# Reading an antibody interface with sulfiredoxin

The surface covered here, on sulfiredoxin from Schizosaccharomyces pombe, is a proline-rich loop flanked by helices bearing both nonpolar and charged side chains. The binder is an antibody Fv.

Target sequence: MTSIHTGSNNNIVELDMSELIRPIPPVLDMNKVNSMMETMTGKTPPASCGLTSEDLEAGELPPVDVLTFKKSGKPYYFAFGGCHRLRAHDEAGRKKVRCKLVNCSPNTLRLYLGASANKFLDSD

Starting design: VH: QVQLVQSGAEVKKPGASVKVSCKASGYTFTGYFIHWVRQAPGQGLEWMGYIFASILNIKYNEKFRGKATMTSDTSASTAYMELSSLRSDDTAVYYCARSSRFKLSMDYWGQGTTVTVSS VL: DIVMTQSPSTLSASVGDRVTITCKASQDISSNLAWYQQKPGKAPKLLISDASRLQSGVPSRFSGSGSGTEFTLTISSLQPDDFATYFCQQLAGENFTFGQGTKLEIK

The two are predicted to dock like this:
């Protein structure tokens, strides 16, 4: 298929937290995490949070950007960003998270993973 | 129940190498960091590095680059650390510990592996 | 590396005392700090994550506070089981350095 018209497609899906590959340790501002948790659970955010109730709608956070890569038909999901939202989901006991999927080229995978990308790229 | 079980104590001569294992159970191994931490006799804790098991993404404390080699076997839910060219000042207890990909505190630790290097 | 300095290095106290251990970071680490307890011959045990989050199963007499560069671990009423060595660890830098430890002894 040469030209597929995908500009109107919403690539937001709900993935299990366990499916996410996040090989970069998070550096967190817990005020943000706490505010996101309170938005997700409907509780009032703590004072001194940099986020407001207007920025964080009850029960829903913006989807996390996730890079997808397929190897031999199996999808892999890489979350290099979204550390605050992911921590909030984990703390709230959520098993699923809304993700915005972006297809990942081999070059992009090497940019983020360096030599670790070789596990996925077959040419080794 | 999350558990990390390390291989047993080792006595080595200078110049030898040692490979310490850390077998994980009770959780999805591939979703967590494994850290290595050493403690020389009578001293504090020193972070050596981590491996993210599913993709062999490794960060070494620069002090241990070239001394330590971290690997994992995801099919066995086991992390490894090999210490090469052992010297007497490598004598320590070596711990593995996990952290989730969402928070870094090390919530479960192995029991430690004593490595003794003596002439 | 971010240097973590604990004070005091050794602390003598009696059962029932309120104890405070301080950890100072050489640069701002926000709340990216953990506290661990270690008894002789045992692995460290996580007490506090993210400066103030009590780990599940840890007695409520333990609390942590602080952000930025200064942090405290408080034990509100010491129990016999609390005599141990305590370490802070920063989790913000490239290397995840520990403080040198505080040994809490029976007076």
């Amino acid at each position: 298929m040469t030209s597929i018209h995908t500009g109107s497609n919403n690539n937001i899906v709900e993935l299990d937290m366990s499916e996410l590959i996040r090989p970069i340790p998070p550096v967190l501002d817990m005020n943000k995490v706490n505010s996101m948790m309170e938005t997700m659970t409907g509780k009032t955010p703590p004072a001194s949070c940099g986020l407001t109730s207007e920025d964080l709608e009850a029960g829903e956070l913006p989807p996390v950007d996730v890079l997808t890569f397929k190897k031999s038909g199996k999808p892999y999901y890489f979350a290099f960003g979204g550390c605050h939202r992911l921590r909030a989901h984990d703390e709230a006991g959520r098993k699923k998270v809304r993700c915005k999927l972006v297809n990942c080229s081999p070059n992009t995978l090497r940019l983020y993973l360096g030599a670790s990308a070789n596990k996925f790229l077959d040419s080794d | 129940q999350v558990q990390l079980v390390q291989s047993g104590a080792e006595v080595k001569k200078p110049g030898a190498s040692v490979k310490v294992s850390c077998k994980a159970s009770g959780y999805t191994f591939t979703g967590y960091f494994i850290h290595w931490v050493r403690q020389a006799p009578g001293q504090g804790l020193e972070w050596m590095g981590y491996i993210f098991a599913s993709i062999l993404n490794i960060k070494y404390n620069e002090k241990f680059r070239g001394k330590a080699t971290m690997t994992s076997d995801t099919s066995a839910s086991t992390a490894y650390m090999e210490l090469s060219s052992l010297r007497s000042d490598d004598t320590a207890v070596y711990y593995c510990a996990r952290s989730s990909r969402f928070k870094l505190s090390m919530d479960y630790w192995g029991q430690g592996t004593t490595v003794t290097v003596s002439s | 590396d971010i240097v973590m300095t604990q004070s005091p290095s050794t602390l003598s106290a009696s059962v029932g005392d309120r104890v405070t251990i301080t950890c100072k970071a050489s640069q701002d680490i926000s709340s990216n700090l953990a506290w661990y307890q270690q008894k002789p011959g045992k692995a460290p045990k996580l007490l506090i994550s993210d400066a103030s989050r009590l780990q599940s199963g840890v007695p409520s007499r333990f609390s942590g506070s602080g952000s930025g560069t200064e942090f405290t671990l408080t034990i509100s009423s010491l129990q016999p089981d609390d005599f141990a060595t305590y370490f802070c660890q920063q989790l913000a830098g490239e290397n995840f350095t520990f403080g040198q430890g505080t040994k809490l002894e029976i007076k």

Every structure and binding verdict here comes from computation, not experiment. Numbering is sequential along each chain. Antibody residues are marked heavy or light, and unmarked residues belong to the target. Each mutant is made from, and compared with, the working design, meaning the best so far.

## 1. Light R53N

The starting design has no reliable pose, so the contacts of light Arg53 in CDR-L2 are unknown. What does a shorter, neutral asparagine do?

The mutant is inferior by the score and is dropped. Its pose is also uncertain, so contacts cannot explain the result.

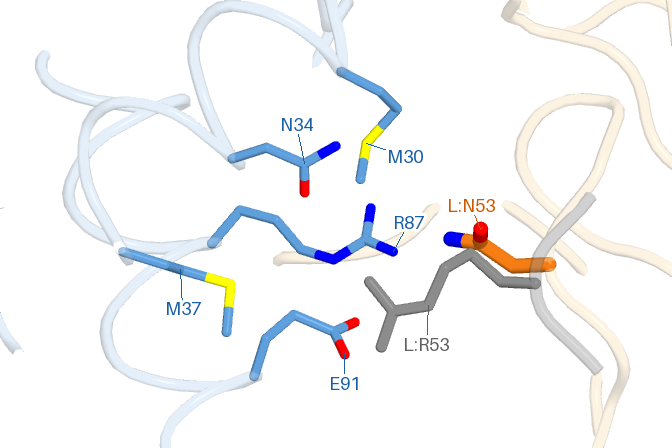
Light R53N is shown with Asn34, Arg87 and Glu91, with the old side chain gray, the new one orange and target residues blue. Each close-up shows one of several predicted models, with close polar atoms joined by dashes; the description keeps to bonds found in a majority of the models.

## 2. Heavy F33W, light F96V

Neither heavy Phe33 (CDR-H1) nor light Phe96 (CDR-L3) has an assignable partner. What if the first ring grows and the second becomes a small branched side chain?

By the score, the pair is inferior, and the start stays. No dependable pose emerges, and neither substitution can be blamed alone.

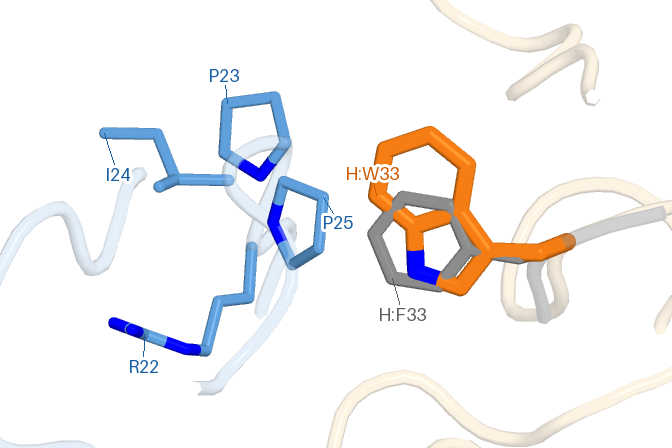
Heavy F33W is shown with Arg22, Pro23, Ile24 and Pro25.

## 3. Heavy F52D and R101Y

Heavy Phe52 (CDR-H2) becomes acidic and heavy Arg101 (CDR-H3) aromatic, with the earlier contacts of both unknown. How does this compare?

It is inferior by the score and is set aside. The complex remains too uncertain to suggest why.

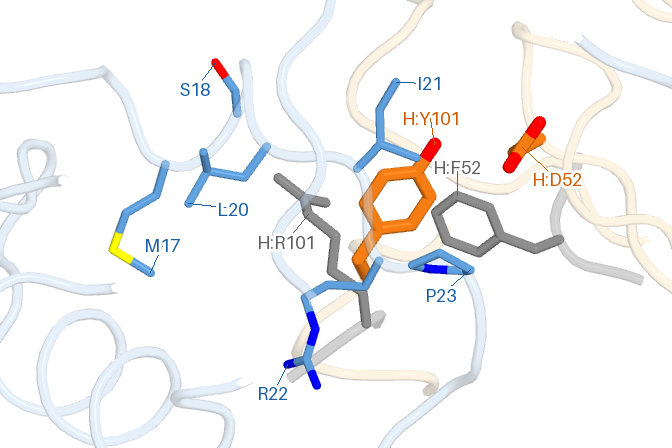
Heavy R101Y and F52D appear with Met17, Leu20, Arg22 and Pro23.

## 4. Heavy L104M

Heavy Leu104 in CDR-H3 likewise has no defined contacts. Does exchanging it for methionine matter?

The mutant is slightly superior by the score and becomes the working design. A credible pose now places heavy Met104 against Pro25 and Pro26. Its flexible, unbranched chain may follow the proline rings more easily than leucine can.

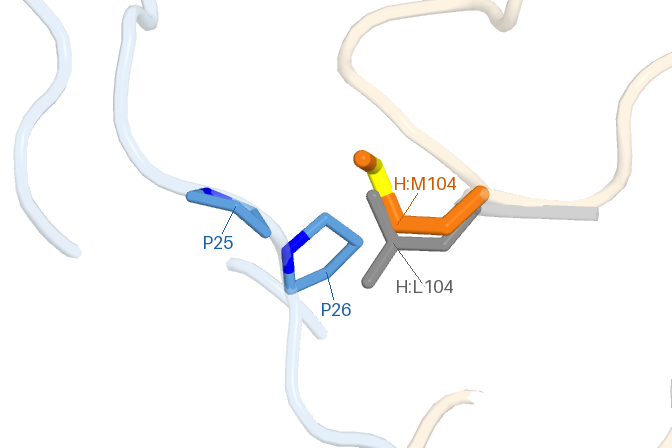
Heavy L104M is shown with Pro25 and Pro26.

## 5. Heavy L56G, R101G and M104L

Heavy Leu56 (CDR-H2) grazes Ser116. Heavy Arg101 lies against Arg22 and hydrogen-bonds to the backbone of Met17 and Leu20, while heavy Met104 covers Pro25 and Pro26. What follows from two glycines and a return to leucine?

The result is inferior by the score and is not kept. The pose becomes uncertain, perhaps because glycine removes side-chain contacts and loosens the loops while the previous gain is undone.

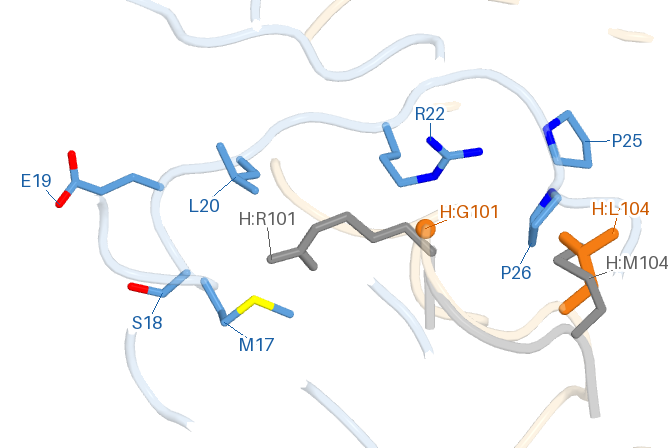
Heavy R101G and M104L appear with Met17, Leu20, Arg22, Pro25 and Pro26.

## 6. Heavy F52D, light S31W

Heavy Phe52 rests on Arg22 and Pro23, and light Ser31 (CDR-L1) brushes Met30. How do aspartate and tryptophan fare in their places?

Together they are inferior by the score, so the working design stands. No trustworthy pose remains. Lost nonpolar packing or crowding by tryptophan could be responsible.

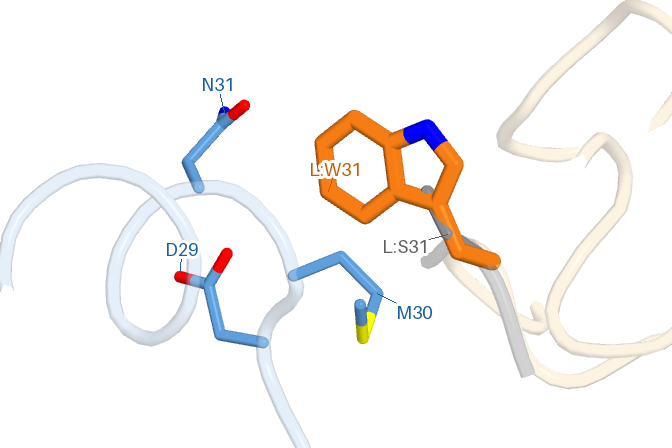
Light S31W is shown with Asp29, Met30 and Asn31.

## 7. Heavy F33V

Heavy Phe33 contacts Pro23 and Pro25. What happens with valine, which is smaller but still nonpolar?

Valine is inferior by the score and is discarded. The antibody can no longer be placed reliably, possibly because a short side chain cannot supply the ring's contact with the prolines.

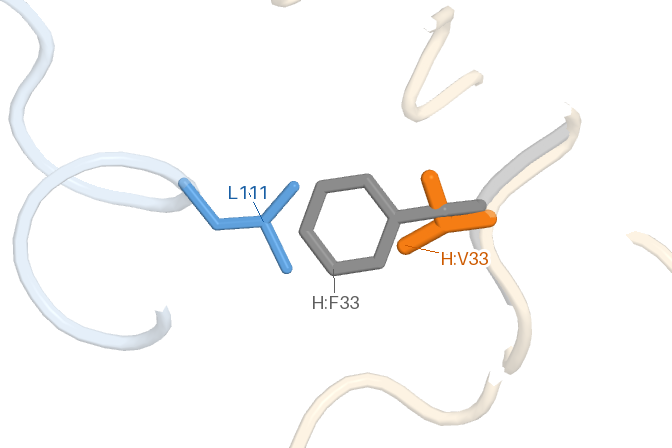
Heavy F33V is shown with Leu111, with the old binder overlaid on the new pose.

## 8. Heavy F102M

Heavy Phe102 in CDR-H3 sits among Met17, Leu86, Arg87 and Asp90, all in helices. How does methionine compare?

The two are about level by the score, and phenylalanine stays. Heavy Met102 keeps these contacts except Arg87, suggesting that aromaticity is not essential here. Elsewhere, heavy Phe52 shifts from Arg22 to Ile21, heavy Ile55 gains Phe78, and heavy Asn57 stops packing against Pro23.

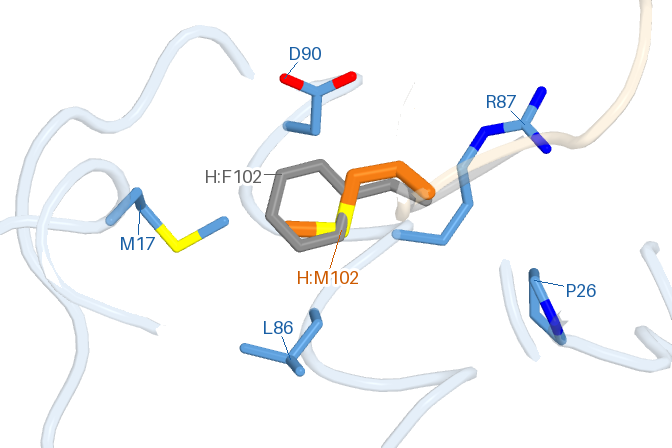
Heavy F102M appears with Met17, Leu86, Arg87 and Asp90.

## 9. Light A92Y

Light Ala92 in CDR-L3 only just reaches Val27. What does a much larger tyrosine do?

By the score it is far inferior, and alanine remains. Without a settled pose the cause is unclear, though there may be no room for the ring.

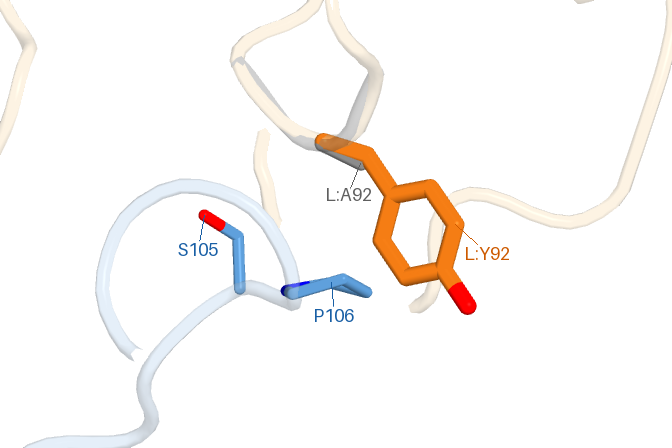
Light A92Y is shown with Ser105 and Pro106, with the old binder overlaid on the new pose.

## 10. Heavy F52Y and K103T, light S31N

Heavy Phe52 meets Arg22 and Pro23, heavy Lys103 (CDR-H3) lies against the similarly charged Arg87, and light Ser31 skims Met30. What comes of adding a hydroxyl, removing a charge and introducing an amide, respectively?

This mutant is far inferior by the score and is dropped. Its pose is unresolved. A poorly accommodated hydroxyl or amide might outweigh any relief of repulsion, but the effects cannot be separated.

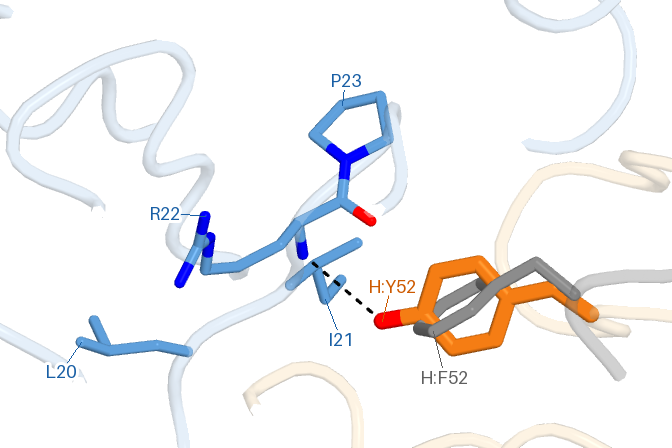
Heavy F52Y appears with Leu20, Ile21, Arg22 and Pro23.

## 11. Heavy F33L

Leucine reaches farther than valine. How does it do in place of heavy Phe33, which lies against Pro23 and Pro25?

It too is inferior by the score, and phenylalanine is retained. No clear pose results. In this working design, the prolines seem to suit a flat ring better than a branched chain.

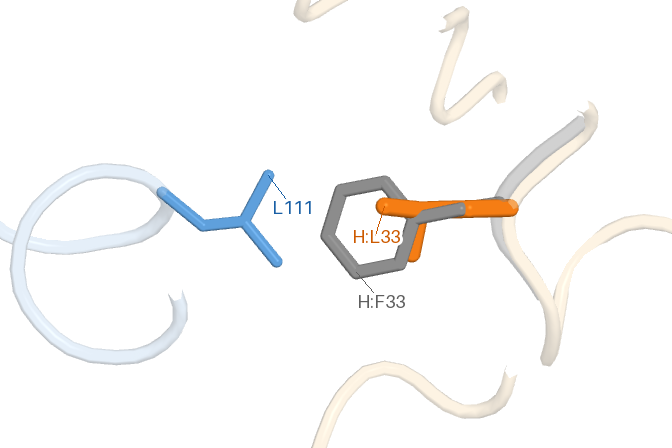
Heavy F33L is shown with Leu111, with the old binder overlaid on the new pose.

## 12. Heavy F102P, light S49E and R53F

Heavy Phe102 contacts Met17, Leu86, Arg87 and Asp90, and light Ser49 in the framework grazes Arg87. Light Arg53, though near the positive Arg87, hydrogen-bonds to Asn34 and forms a salt bridge with Glu91. What do proline, glutamate and phenylalanine bring?

The combination is far inferior by the score and is not adopted. Its contacts are undefined. Proline may distort CDR-H3, and phenylalanine cannot reproduce arginine's polar bonds.

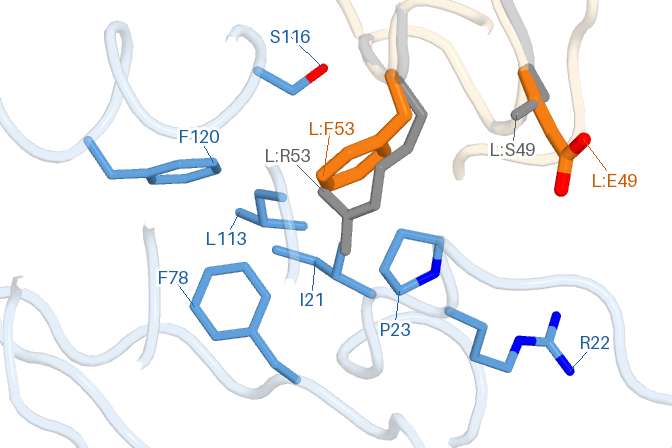
Light R53F and S49E appear with Arg22, Phe78 and Phe120, with the old binder overlaid on the new pose.

## 13. Heavy F52Y, R101S and K103T

Heavy Phe52 rests on Arg22 and Pro23, heavy Arg101 bonds to the backbone of Met17 and Leu20, and heavy Lys103 adjoins Arg87. How do three hydroxyl-bearing replacements fare?

They are inferior by the score, leaving the working design unchanged. The pose is unreliable. Serine may be too short to reach the target backbone, and the tyrosine is again a suspect.

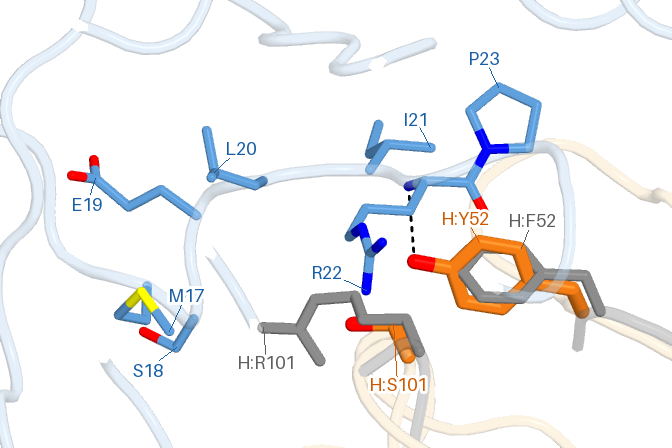
Heavy R101S and F52Y appear with Met17, Leu20, Arg22 and Pro23.

## 14. Heavy G31R, R101Q and K103T

Heavy Gly31 (CDR-H1) has no consistent partner. Heavy Arg101 bonds to the backbone of Met17 and Leu20, and heavy Lys103 sits against Arg87. What if the first gains a positive charge and the others lose theirs?

The mutant is far superior by the score, and all three substitutions carry forward. Heavy Arg31 meets Ser18, heavy Gln101 hydrogen-bonds to the backbone of Leu20 and Arg22, and heavy Thr103 only brushes Pro26 and Arg87. Elsewhere, heavy Phe52 trades Arg22 for Ile21, heavy Ile55 gains Phe78, heavy Phe33 loses Pro25, and light Ser30 bonds to the Leu28 backbone.

Less positive charge near Arg22 and Arg87, with backbone bonding preserved, plausibly helps. No substitution earns sole credit, however, and heavy K103T also occurs in two inferior mutants.

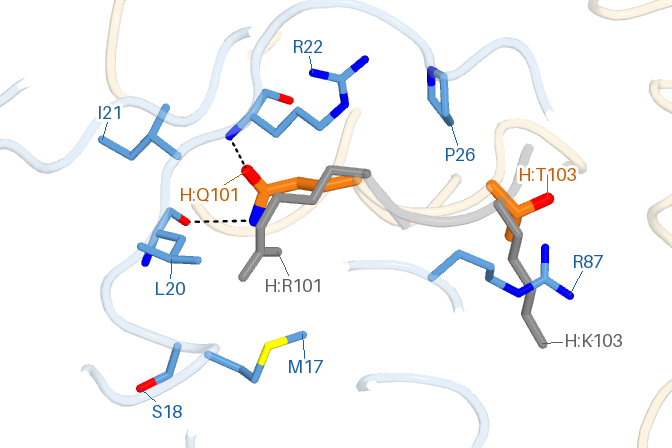
Heavy R101Q and K103T appear with Leu20, Arg22, Pro26 and Arg87.

## 15. Heavy F33L, N57L and I58T

Heavy Phe33 touches Pro23. In CDR-H2, heavy Asn57 hydrogen-bonds to Ser116 and the Pro23 backbone, while heavy Ile58 skims Ser116 and Lys119. What do two leucines and a threonine change?

The score is essentially unchanged, and the working design stays. Heavy Leu33 has no steady partner, heavy Leu57 rests on Pro23, and heavy Thr58 grazes Ser116. Heavy Ile55 exchanges Pro23 and Leu113 for Tyr76, heavy Gln101 gains Ile21, and light Arg53 loses Met30. New packing may offset the lost interactions.

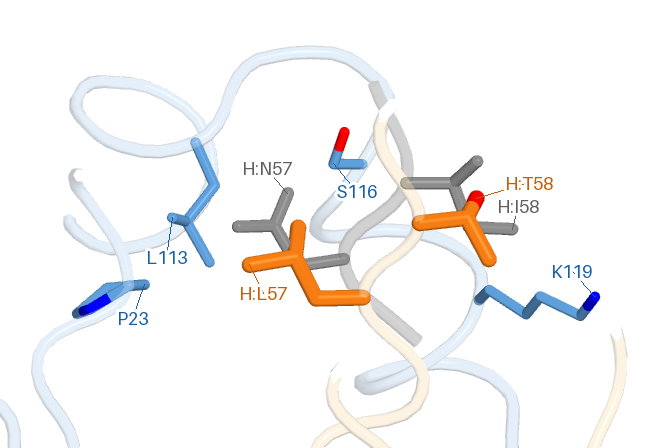
Heavy N57L and I58T appear with Pro23, Leu113, Ser116 and Lys119.

## 16. Heavy S54I, light S30I

Heavy Ser54 (CDR-H2) makes glancing contact with Ile21 and Phe120, and light Ser30 (CDR-L1) hydrogen-bonds to the Leu28 backbone. What happens when both become isoleucine?

Superior by the score, this mutant becomes the working design. Heavy Ile54 lies against Ile21, and light Ile30 gives up the hydrogen bond to rest on Asp29. Heavy Arg31 swaps its Ser18 packing for bonds to the backbone of Ser18 and Leu20, while heavy Asn57 loses its Pro23 bond. Added packing at both ends of the loop may explain the gain, though neither substitution is tested alone.

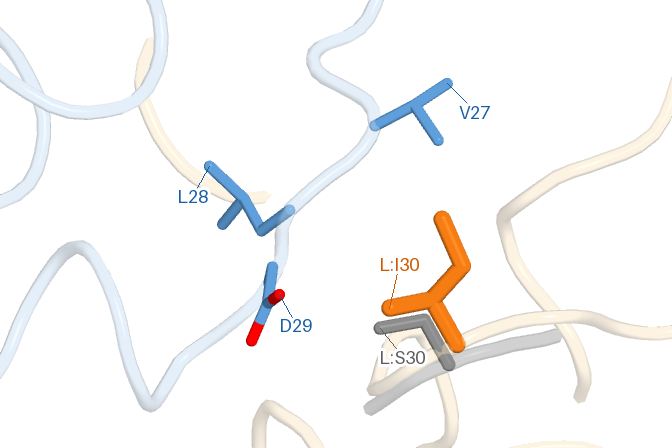
Light S30I is shown with Val27, Leu28 and Asp29.

## 17. Heavy T103W, light N32Y

Heavy Thr103 brushes Pro26 and Arg87. Light Asn32 (CDR-L1) fits against Val27 and Leu28 and bonds to the latter's backbone. How do two large aromatics compare?

They are far inferior by the score and are not kept. The pose loses definition, perhaps through crowding or loss of the asparagine's hydrogen bond.

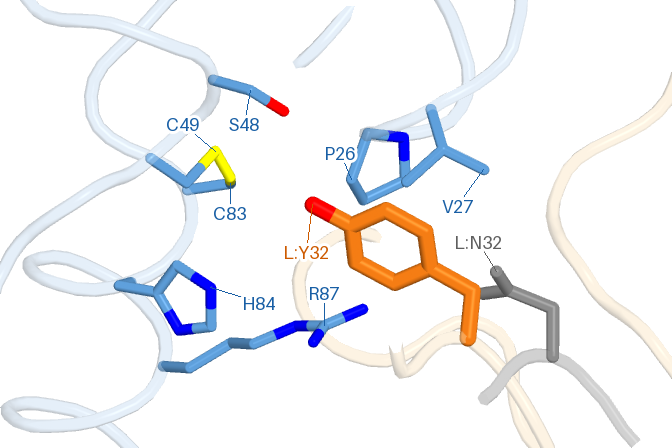
Light N32Y appears with Pro26, Val27, His84 and Arg87.

## What this target wants from a binder

The best design overall is mutant 16, which carries heavy G31R, S54I, R101Q, K103T and L104M with light S30I. It is far superior to the start by the score, and its interface is confidently predicted.

Final design: VH: QVQLVQSGAEVKKPGASVKVSCKASGYTFTRYFIHWVRQAPGQGLEWMGYIFAIILNIKYNEKFRGKATMTSDTSASTAYMELSSLRSDDTAVYYCARSSQFTMSMDYWGQGTTVTVSS VL: DIVMTQSPSTLSASVGDRVTITCKASQDIISNLAWYQQKPGKAPKLLISDASRLQSGVPSRFSGSGSGTEFTLTISSLQPDDFATYFCQQLAGENFTFGQGTKLEIK

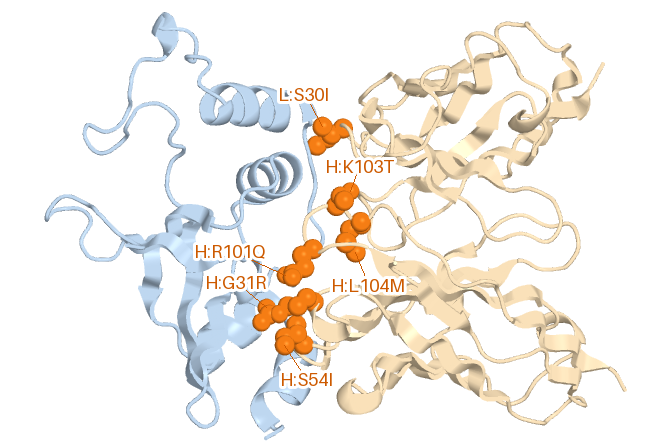
The final complex shows the target in pale blue, the binder in pale orange and side chains that differ from the start as orange spheres.

The predictions favor nonpolar cover for the proline-rich loop. Heavy Phe33, Phe52 and Ile54 share Ile21 and Pro23, while heavy Tyr50, heavy Met104 and light Phe96 meet Pro25. Beside the loop, heavy Ile55 reaches Phe78, Leu113 and Phe120, and heavy position 102 accepts phenylalanine or methionine against Met17 and Leu86.

They also favor side chains that hydrogen-bond to the target backbone, as heavy Arg31, heavy Gln101 and light Asn32 do. In the modelled complex, light Asp50 pairs with Arg87, light Arg53 pairs with Glu91, and heavy position 103 is small and neutral.

The clearest predicted liabilities are tyrosine at light 92, asparagine at light 53 and shrinking heavy Phe33 on its own. Combined substitutions argue more tentatively against polar replacements for heavy Phe52, very short residues at heavy 101, proline at heavy 102, and bulky aromatics at light 31, light 32 or heavy 103.